# Tuning a minibinder against PTS glucose transporter subunit IIB

The target, PTS glucose transporter subunit IIB from Mycoplasmatota (possibly a single domain of it): MNFKIKLKIVFLSIITLGFIWIKWSKESKNQGNTIYQSKKSGINVNRLLEYIGKDNIKHISNTSSRLVVEIINPEEIQIENIKKLGKVSGIMLNSKKLSIILNEYTSAVKEELELLRGK

The starting 84-residue minibinder: SLITRMARKVKRLVKTNPEEAKIEGRKLIKVARKEQNPTVEMVKALTELISTIVLKMPDDDQELFEIGAQLLEIAAFFVQKLNN

Co-folded model of the target and the binder:
């Protein structure tokens, strides 16, 4: 395996401060073209708030399957910990926005996140 | 496949003609949302495109970032169908 190629790939990811990850899990939820929204968030939203940073959020919005968080400082986002929360199918981050694919859990997570950060 | 070829085209355009990349990216989103039989090849091509958008675009191009985020939604959905 070419060590120089591995090092170059890691370095490019750090420089851009951009991040993308897609879950390749056999445990993915199988909903097809569902518009179903869960009444429960399905993850520890207190931990999610910790990993984003309570004071790091400007605004939260969503689509039917994607949570969109407008952020102040992308460097405060604990991406590896967000991956571990479960129910996360993908993450995309730039300097201004964090997008998390939560599928049917999106609306419940958004609502609980707003509640927790308003306290 | 058409999705794979379109994704590769948009990927090239991100570097050279971002405005055309947005037009072609929106076309790709429409086609990909209708796909009934996703393949691993399609997911790989979409992932490479999304990675290129994240790594190469200016941070202030929120329109191209939104196209990337919609493609990520689709790619994640494809992965779920493939794991069935």
């Amino acid at each position: 395996m070419n060590f120089k190629i591995k090092l170059k790939i890691v370095f490019l990811s750090i420089i851009t401060l951009g991040f993308i990850w897609i879950k390749w899990s056999k445990e993915s939820k199988n909903q097809g073209n569902t518009i179903y929204q869960s009444k429960k968030s399905g993850i520890n939203v207190n931990r999610l708030l910790e990993y984003i940073g309570k004071d790091n959020i400007k605004h939260i919005s969503n689509t039917s399957s994607r949570l969109v968080v407008e952020i102040i400082n992308p460097e405060e986002i604990q991406i590896e910990n967000i991956k571990k929360l479960g129910k996360v199918s993908g993450i995309m981050l730039n300097s201004k926005k964090l997008s998390i694919i939560l599928n049917e859990y999106t609306s419940a997570v958004k609502e609980e996140l707003e509640l927790l950060r308003g306290k | 496949s058409l999705i794979t070829r379109m994704a590769r085209k948009v990927k090239r355009l991100v570097k050279t003609n971002p405005e055309e990349a947005k037009i072609e990216g929106r076309k790709l989103i429409k086609v990909a949302r209708k796909e009934q039989n996703p393949t691993v090849e399609m997911v790989k091509a979409l992932t490479e495109l999304i990675s290129t958008i994240v790594l190469k675009m200016p941070d202030d191009d929120q329109e191209l970032f939104e196209i990337g985020a919609q493609l990520l939604e689709i790619a994640a959905f494809f992965v779920q169908k493939l794991n069935n």

The target site consists mostly of strands. It offers hydrophobic side chains, including Ile20, Ile22, Trp24, Met92 and Ile101, alongside polar ones such as Thr63, Arg66, Lys97 and Ser99. The binder meets it mainly with helices 3 and 4.

Every structure and binding outcome here is a computer prediction, not a measurement. Each trial mutates the template, meaning the best binder so far, and is compared with it.

## 1. L55K

What happens when a leucine in helix 3 becomes lysine?

L55K is predicted to improve binding and enters the template. Binder Leu55 only grazes target Thr16, whereas Lys55 rests against target Leu17. Lysine's long carbon chain may supply hydrophobic contact while its charged tip stays in water.

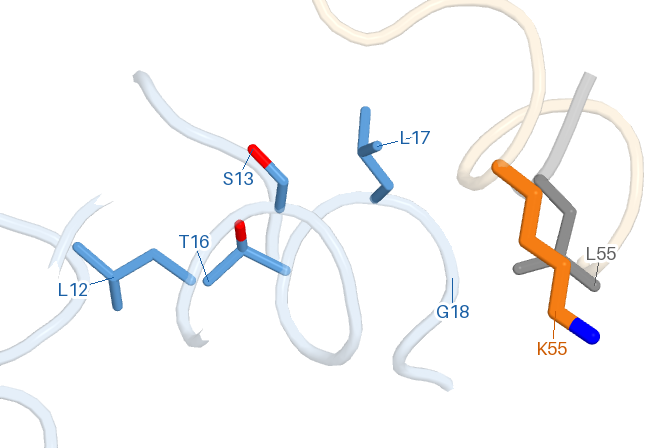
L55K near target Thr16 and Leu17, with the old side chain gray, the new one orange and target residues blue. Here and below, any dashes link polar atoms that lie close in one sampled model; the text counts only contacts that most of the models share.

## 2. T47M+G68Y+E73Q

How does the binder fare with two larger side chains and one acid neutralized?

It comes out far behind in the prediction, with no reliable placement on the target. In the template, Thr47 touches target Ile22, Gly68 lies by target Met92, and Glu73 forms a salt bridge with target Arg66 and hydrogen bonds to target Thr63 and Ser65. Glutamine lacks the charge and tyrosine may crowd the interface, but their effects cannot be separated.

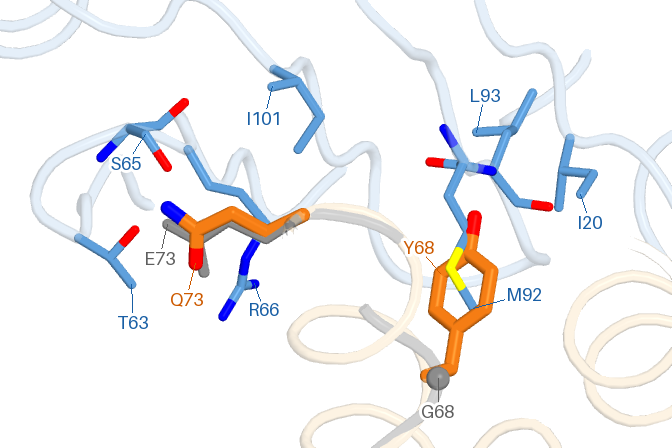
E73Q and G68Y overlaid on the template's pose, near target Thr63, Ser65, Arg66 and Met92.

## 3. F77V

What follows from trading a ring in helix 4 for valine?

F77V is expected to reduce affinity. Binder Phe77 merely brushes target Gly32, and Val77 has no lasting contact, yet the binder shifts and loses packing against target Ile20 and Leu17. So faint an original contact hardly explains this; valine's lower preference for helices may contribute.

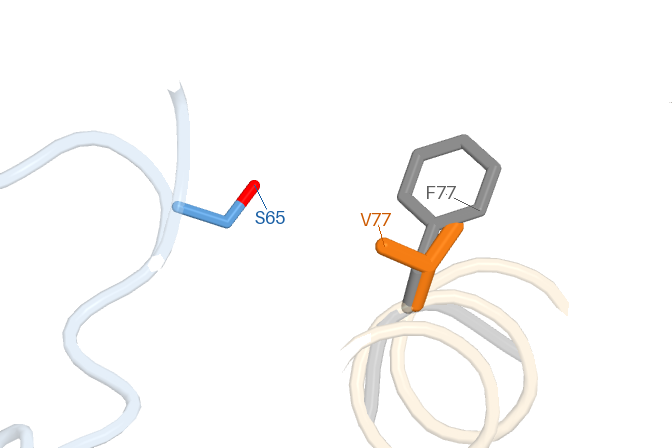
F77V near target Ser65, with the template overlaid on the variant's pose.

## 4. V79P

What does proline do late in helix 4?

V79P is predicted to be harmful. Binder Val79 leans on target Trp24, while Pro79 finds no steady partner and the binder moves. Proline lacks the backbone hydrogen used in helical bonding, so it probably distorts the helix as well as removing a contact.

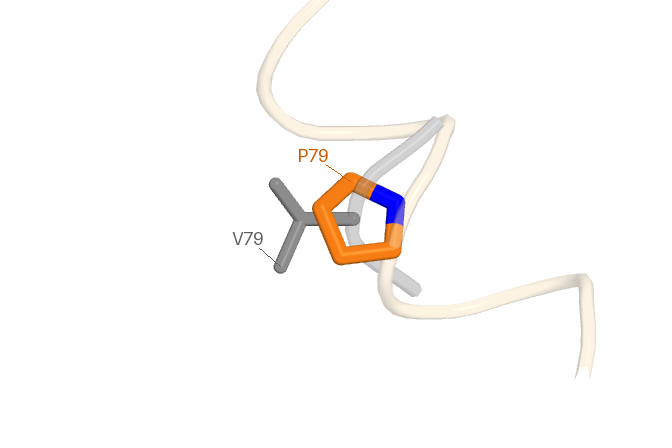
V79P, with the template overlaid on the variant's pose and no target residue within drawing range.

## 5. I50F+E73K+A75L

How do two bulkier hydrophobic residues combine with a charge reversal?

They are predicted to impair binding severely, and no dependable complex emerges. Binder Ile50 normally sits against target Ile20 and Met92, with binder Ala75 just reaching target Ile22. Enlarging them may overfill the space, while Lys73 would face the like charge of target Arg66. Any of the three could be responsible.

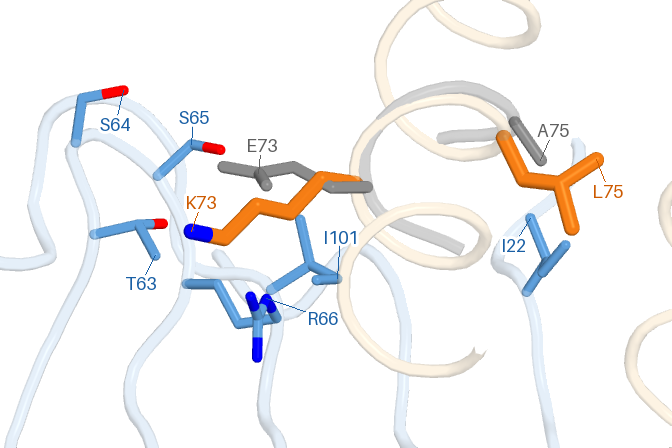
E73K and A75L overlaid on the template's pose, near target Ile22, Thr63 and Arg66.

## 6. E66M

What if methionine replaces a glutamate in helix 4?

E66M is expected to reduce affinity sharply. Binder Glu66 forms a salt bridge with target Arg66, and the variant has no convincing binding position. Methionine is similar in length but uncharged, so this single mutation suggests that the charge pair helps hold the binder in place.

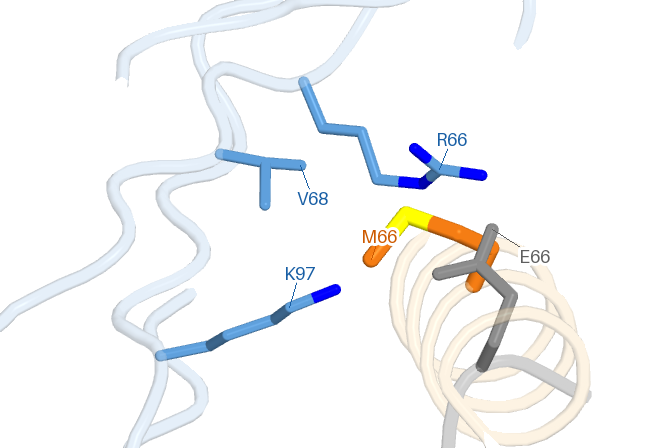
E66M beside target Arg66, Val68 and Lys97.

## 7. P18I+Q62E+F65Y

What comes of replacing a helix 2 proline while adding an acid and a hydroxyl to helix 4?

The trio comes out ahead in the prediction, and all three join the template. Like Phe65, binder Tyr65 lies against target Met92, Asn94 and Lys97; it gives up target Leu93 but adds a hydrogen bond to target Ser99. Binder Glu62 only skims target Lys97, and position 18 has no steady contact before or after. The new bond is a plausible cause, though this trial does not isolate it.

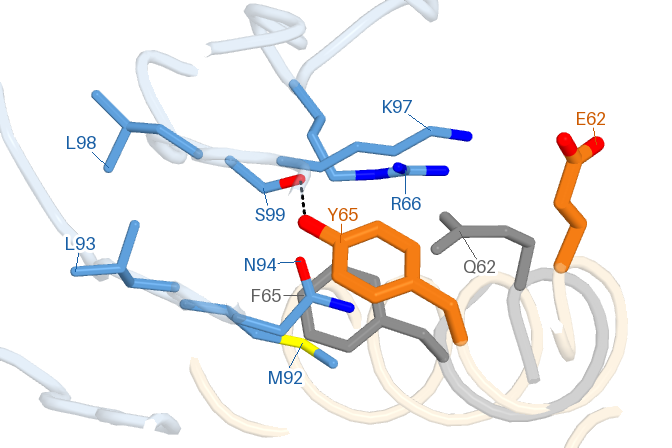
F65Y and Q62E near target Met92, Asn94, Lys97 and Ser99.

## 8. L72A

What is the effect of trimming a leucine midway along helix 4?

L72A is predicted to impair binding. Binder Leu72 nestles among target Ile22, Ile91, Met92 and Ile101, whereas alanine scarcely reaches the surface. The binder shifts, and helix 3 loses contacts with target Trp24 and Ile22. Leucine appears to anchor the binder by filling this hydrophobic patch.

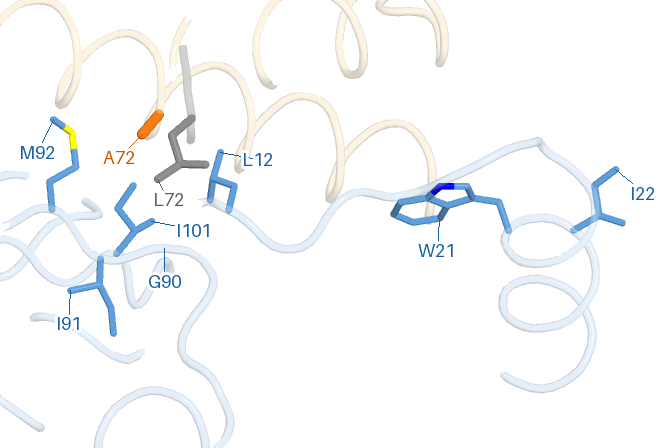
L72A among target Ile22, Ile91, Met92 and Ile101.

## 9. Y65F

What happens if position 65 alone returns to phenylalanine?

Y65F falls far behind in the prediction. The ring still meets target Met92 and Asn94, but the hydrogen bond to target Ser99 disappears, the binder moves, and helix 3 loses packing. The hydroxyl therefore seems important in this template, although earlier designs dock with phenylalanine here.

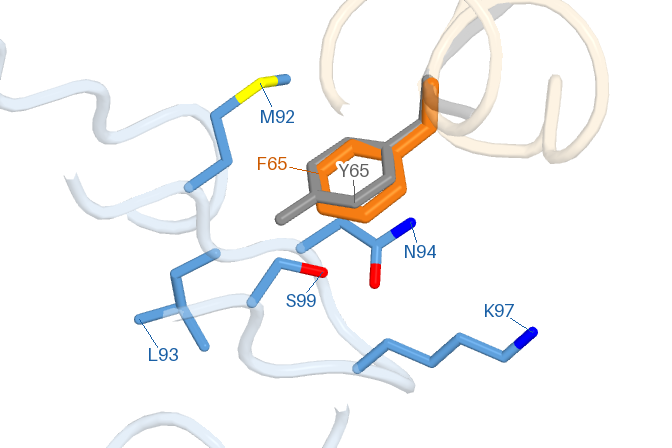
Y65F near target Met92, Asn94 and Ser99, with the template overlaid on the variant's pose.

## 10. D60V+L72F+N83H

How does a loop valine fare together with two new rings in helix 4?

This set is predicted to be very harmful. In a shifted pose, binder Phe72 keeps target Met92 but loses target Ile22, Ile91 and Ile101. Binder His83 lacks Asn83's hydrogen bond to the backbone of target Ser25, and Val60 drops a faint contact with target Lys96. The ring may fit leucine's space poorly, but it cannot be blamed alone.

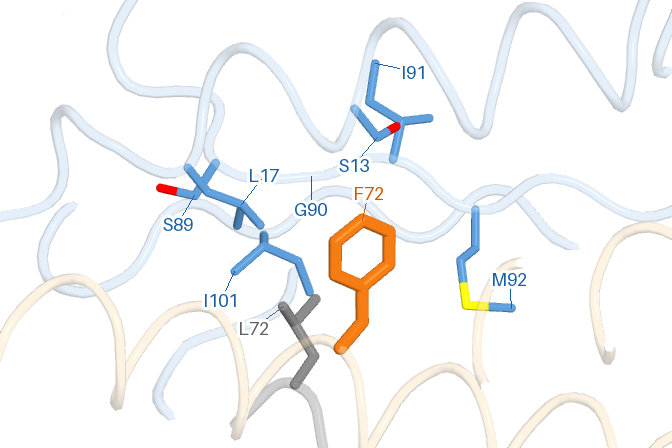
L72F near target Ser13, Leu17, Gly90 and Met92.

## 11. K44I+I50V+K55E

What if helix 3 exchanges two lysines and shortens an isoleucine?

The combination is expected to reduce affinity. Binder Val50 no longer reaches target Ile20, Ile44 loses a light touch on target Trp24, and position 55 drifts from target Thr16 to Lys8 as the binder moves. Lost hydrophobic reach at position 50 is one possible cause, and the altered charge is another.

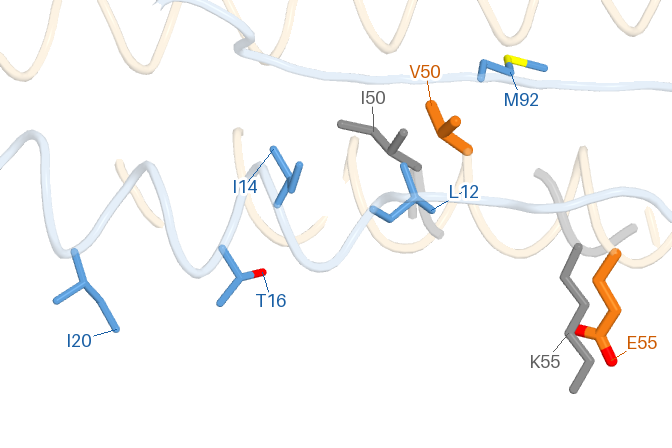
I50V and K55E near target Thr16, Ile20 and Met92.

## 12. Y65R+A76Q+L82R

What do three long, polar side chains do in helix 4?

They are predicted to impair binding greatly, leaving the binder's placement uncertain. Arg65 removes the ring and hydroxyl that engage target Met92 and Ser99. Gln76 adds bulk where alanine lies close to target Ser89 and Ile101, and Arg82 replaces a leucine that grazes target Ile5. Losing tyrosine probably contributes, given trial 9.

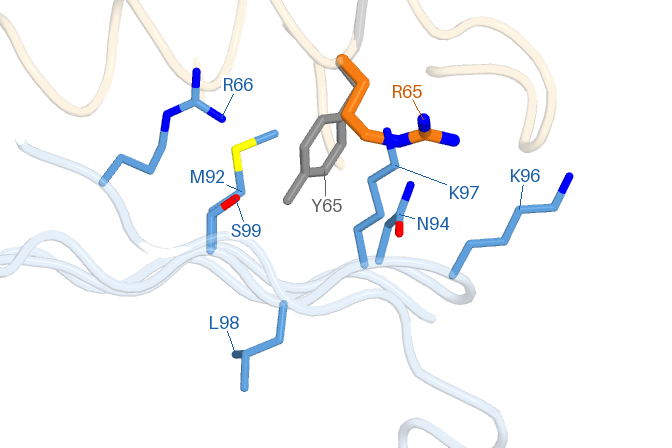
Y65R overlaid on the template's pose, near target Met92, Lys97 and Ser99.

## 13. V54L

How does lengthening a helix 3 valine by one carbon turn out?

V54L is expected to enhance affinity and is carried into the template. Binder Leu54 keeps valine's contacts with target Gly18 and Met92 and also reaches target Phe19. That reach, perhaps aided by leucine's preference for helices, seems to outweigh contacts lost elsewhere with target Trp24 and Asn94.

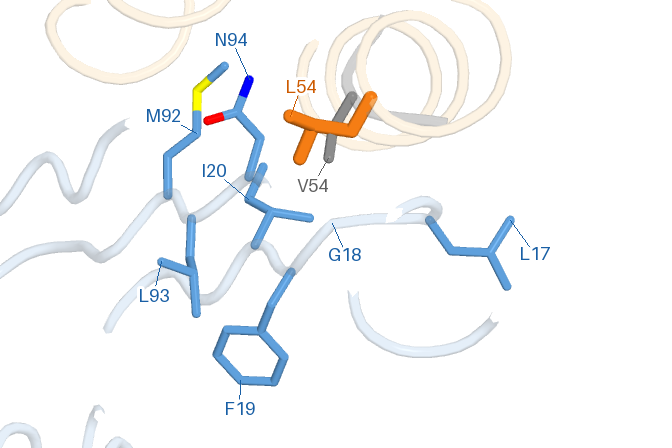
V54L beside target Gly18, Phe19 and Met92.

## 14. A75V

What results when an alanine in helix 4 grows into valine?

A75V comes out behind in the prediction. Binder Val75 presses on target Ile22, which alanine only brushes, but the template's salt bridge from Glu62 to target Lys97 is lost. The branched side chain may nudge the helix, so that a local gain carries a cost elsewhere.

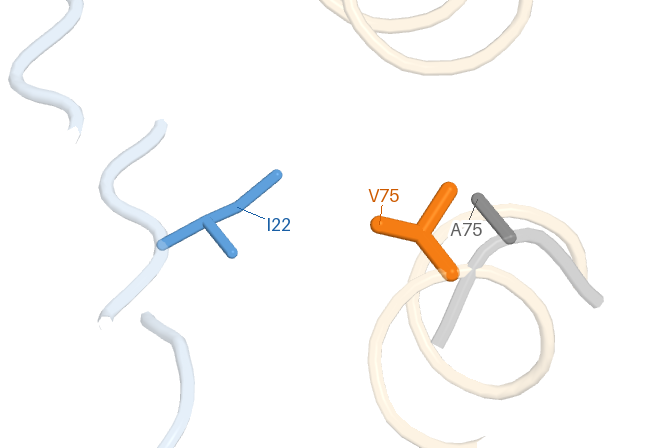
A75V next to target Ile22.

## 15. L54W+Q80S+N84D

What about tryptophan in helix 3, with two polar swaps near the binder's end?

A large reduction in affinity is expected. Binder Trp54 extends its contacts to target Ile20, Leu93 and Asn94, while binder Leu72 loses target Met92. Binder Asp84 hydrogen-bonds to the backbone of target Gly32, and position 80 stays marginal. Tryptophan may disturb neighboring packing, but the contacts do not readily explain so large a drop.

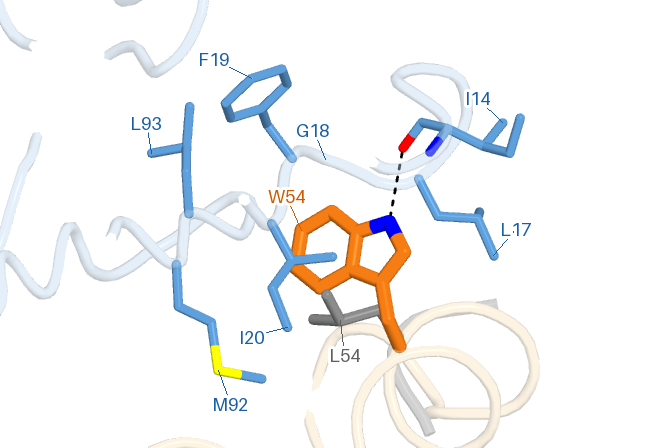
L54W near target Gly18, Phe19, Ile20, Met92 and Leu93.

## 16. A76G

What happens when helix 4 gives up one methyl group?

A76G is predicted to be strongly harmful. Binder Ala76 fits against target Ser89, and glycine makes no stable contact. Glycine also makes helices more flexible, which may explain why the penalty is so large for so small a contact.

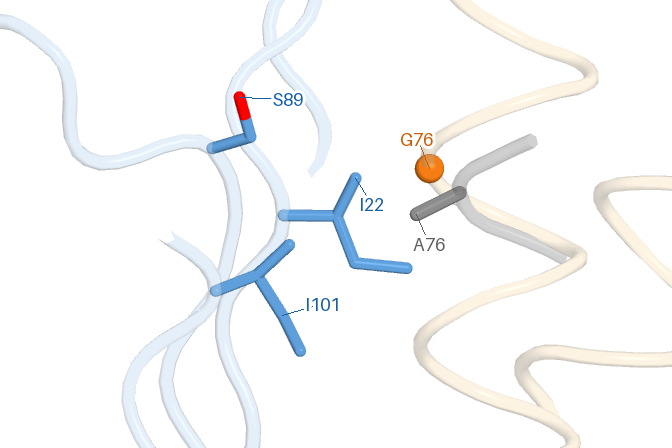
A76G near target Ile22, Ser89 and Ile101.

## 17. Y65L

How does leucine compare with tyrosine at position 65?

The prediction puts Y65L far behind, without a trustworthy docked arrangement. Binder Tyr65 combines packing with hydrogen bonds to target Ser99 and the backbone of target Lys97. Leucine, like phenylalanine, can make neither bond, suggesting that hydrophobicity alone serves this position less well.

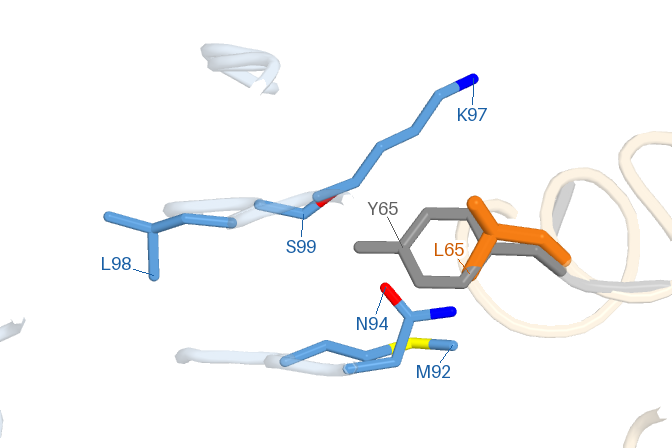
Y65L overlaid on the template's pose, near target Met92, Lys97 and Ser99.

## 18. I50L+L54V+M57I

What do three conservative swaps in helix 3 and the following loop bring?

Together they are predicted to impair binding substantially. Binder Leu50 keeps target Ile20 but loses Met92, Val54 trades target Phe19 for Ile20, and position 57 still just grazes target Asn94. The salt bridge to target Lys97 also goes. Undoing V54L probably contributes, and side-chain shape may matter at position 50 too.

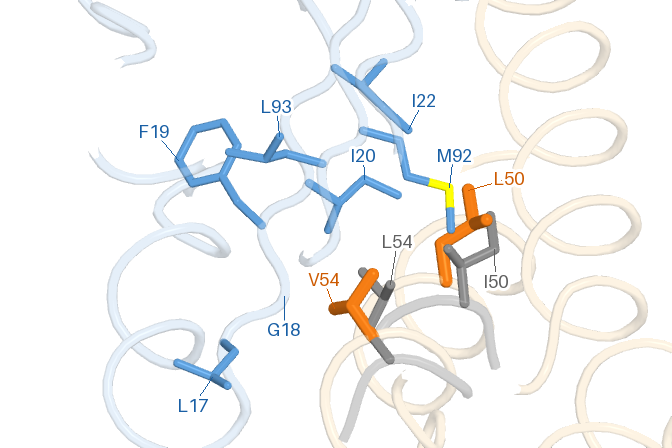
L54V and I50L near target Phe19, Ile20 and Met92.

## The resulting design and what the target wants

The best design, from trial 13, carries P18I+V54L+L55K+Q62E+F65Y. It comes out far ahead of the start in the prediction, with a confidently modelled interface.

Its sequence: SLITRMARKVKRLVKTNIEEAKIEGRKLIKVARKEQNPTVEMVKALTELISTILKKMPDDDEELYEIGAQLLEIAAFFVQKLNN

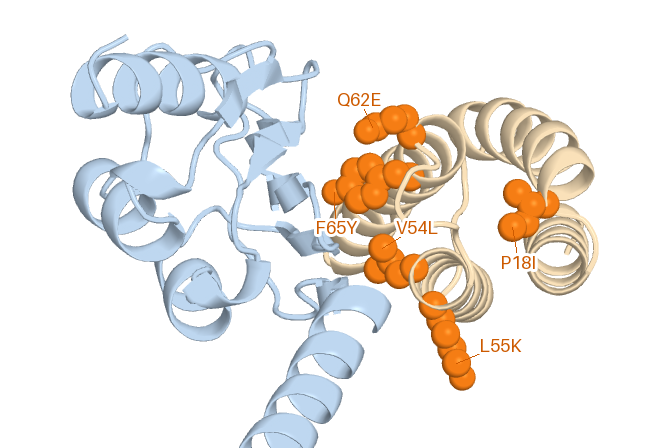
The final complex, with the target pale blue, the binder pale orange and side chains that differ from the start as orange spheres.

The predictions favor a closely fitted hydrophobic center: binder Leu72 among target Ile20, Ile22, Ile91, Met92 and Ile101, Ile50 against target Ile20 and Met92, and Leu54 reaching target Phe19. At the edges, binder Val43 and Val79 meet target Trp24, and Lys55 rests on target Leu17.

Around that center, they favor specific polar partners. Binder position 65 does best as tyrosine, with a ring for packing and a hydroxyl for target Ser99. Binder Glu66 and Glu73 pair with target Arg66, and Glu62 with target Lys97, although only Glu66 is tested alone.

The predictions also favor keeping alanine at binder positions 75 and 76. They argue against removing the acids facing target Arg66, shrinking binder Leu72, or introducing proline or glycine late in helix 4. Large aromatic residues at binder positions 50, 54 and 72 look unpromising too, though that evidence comes only from combined mutations.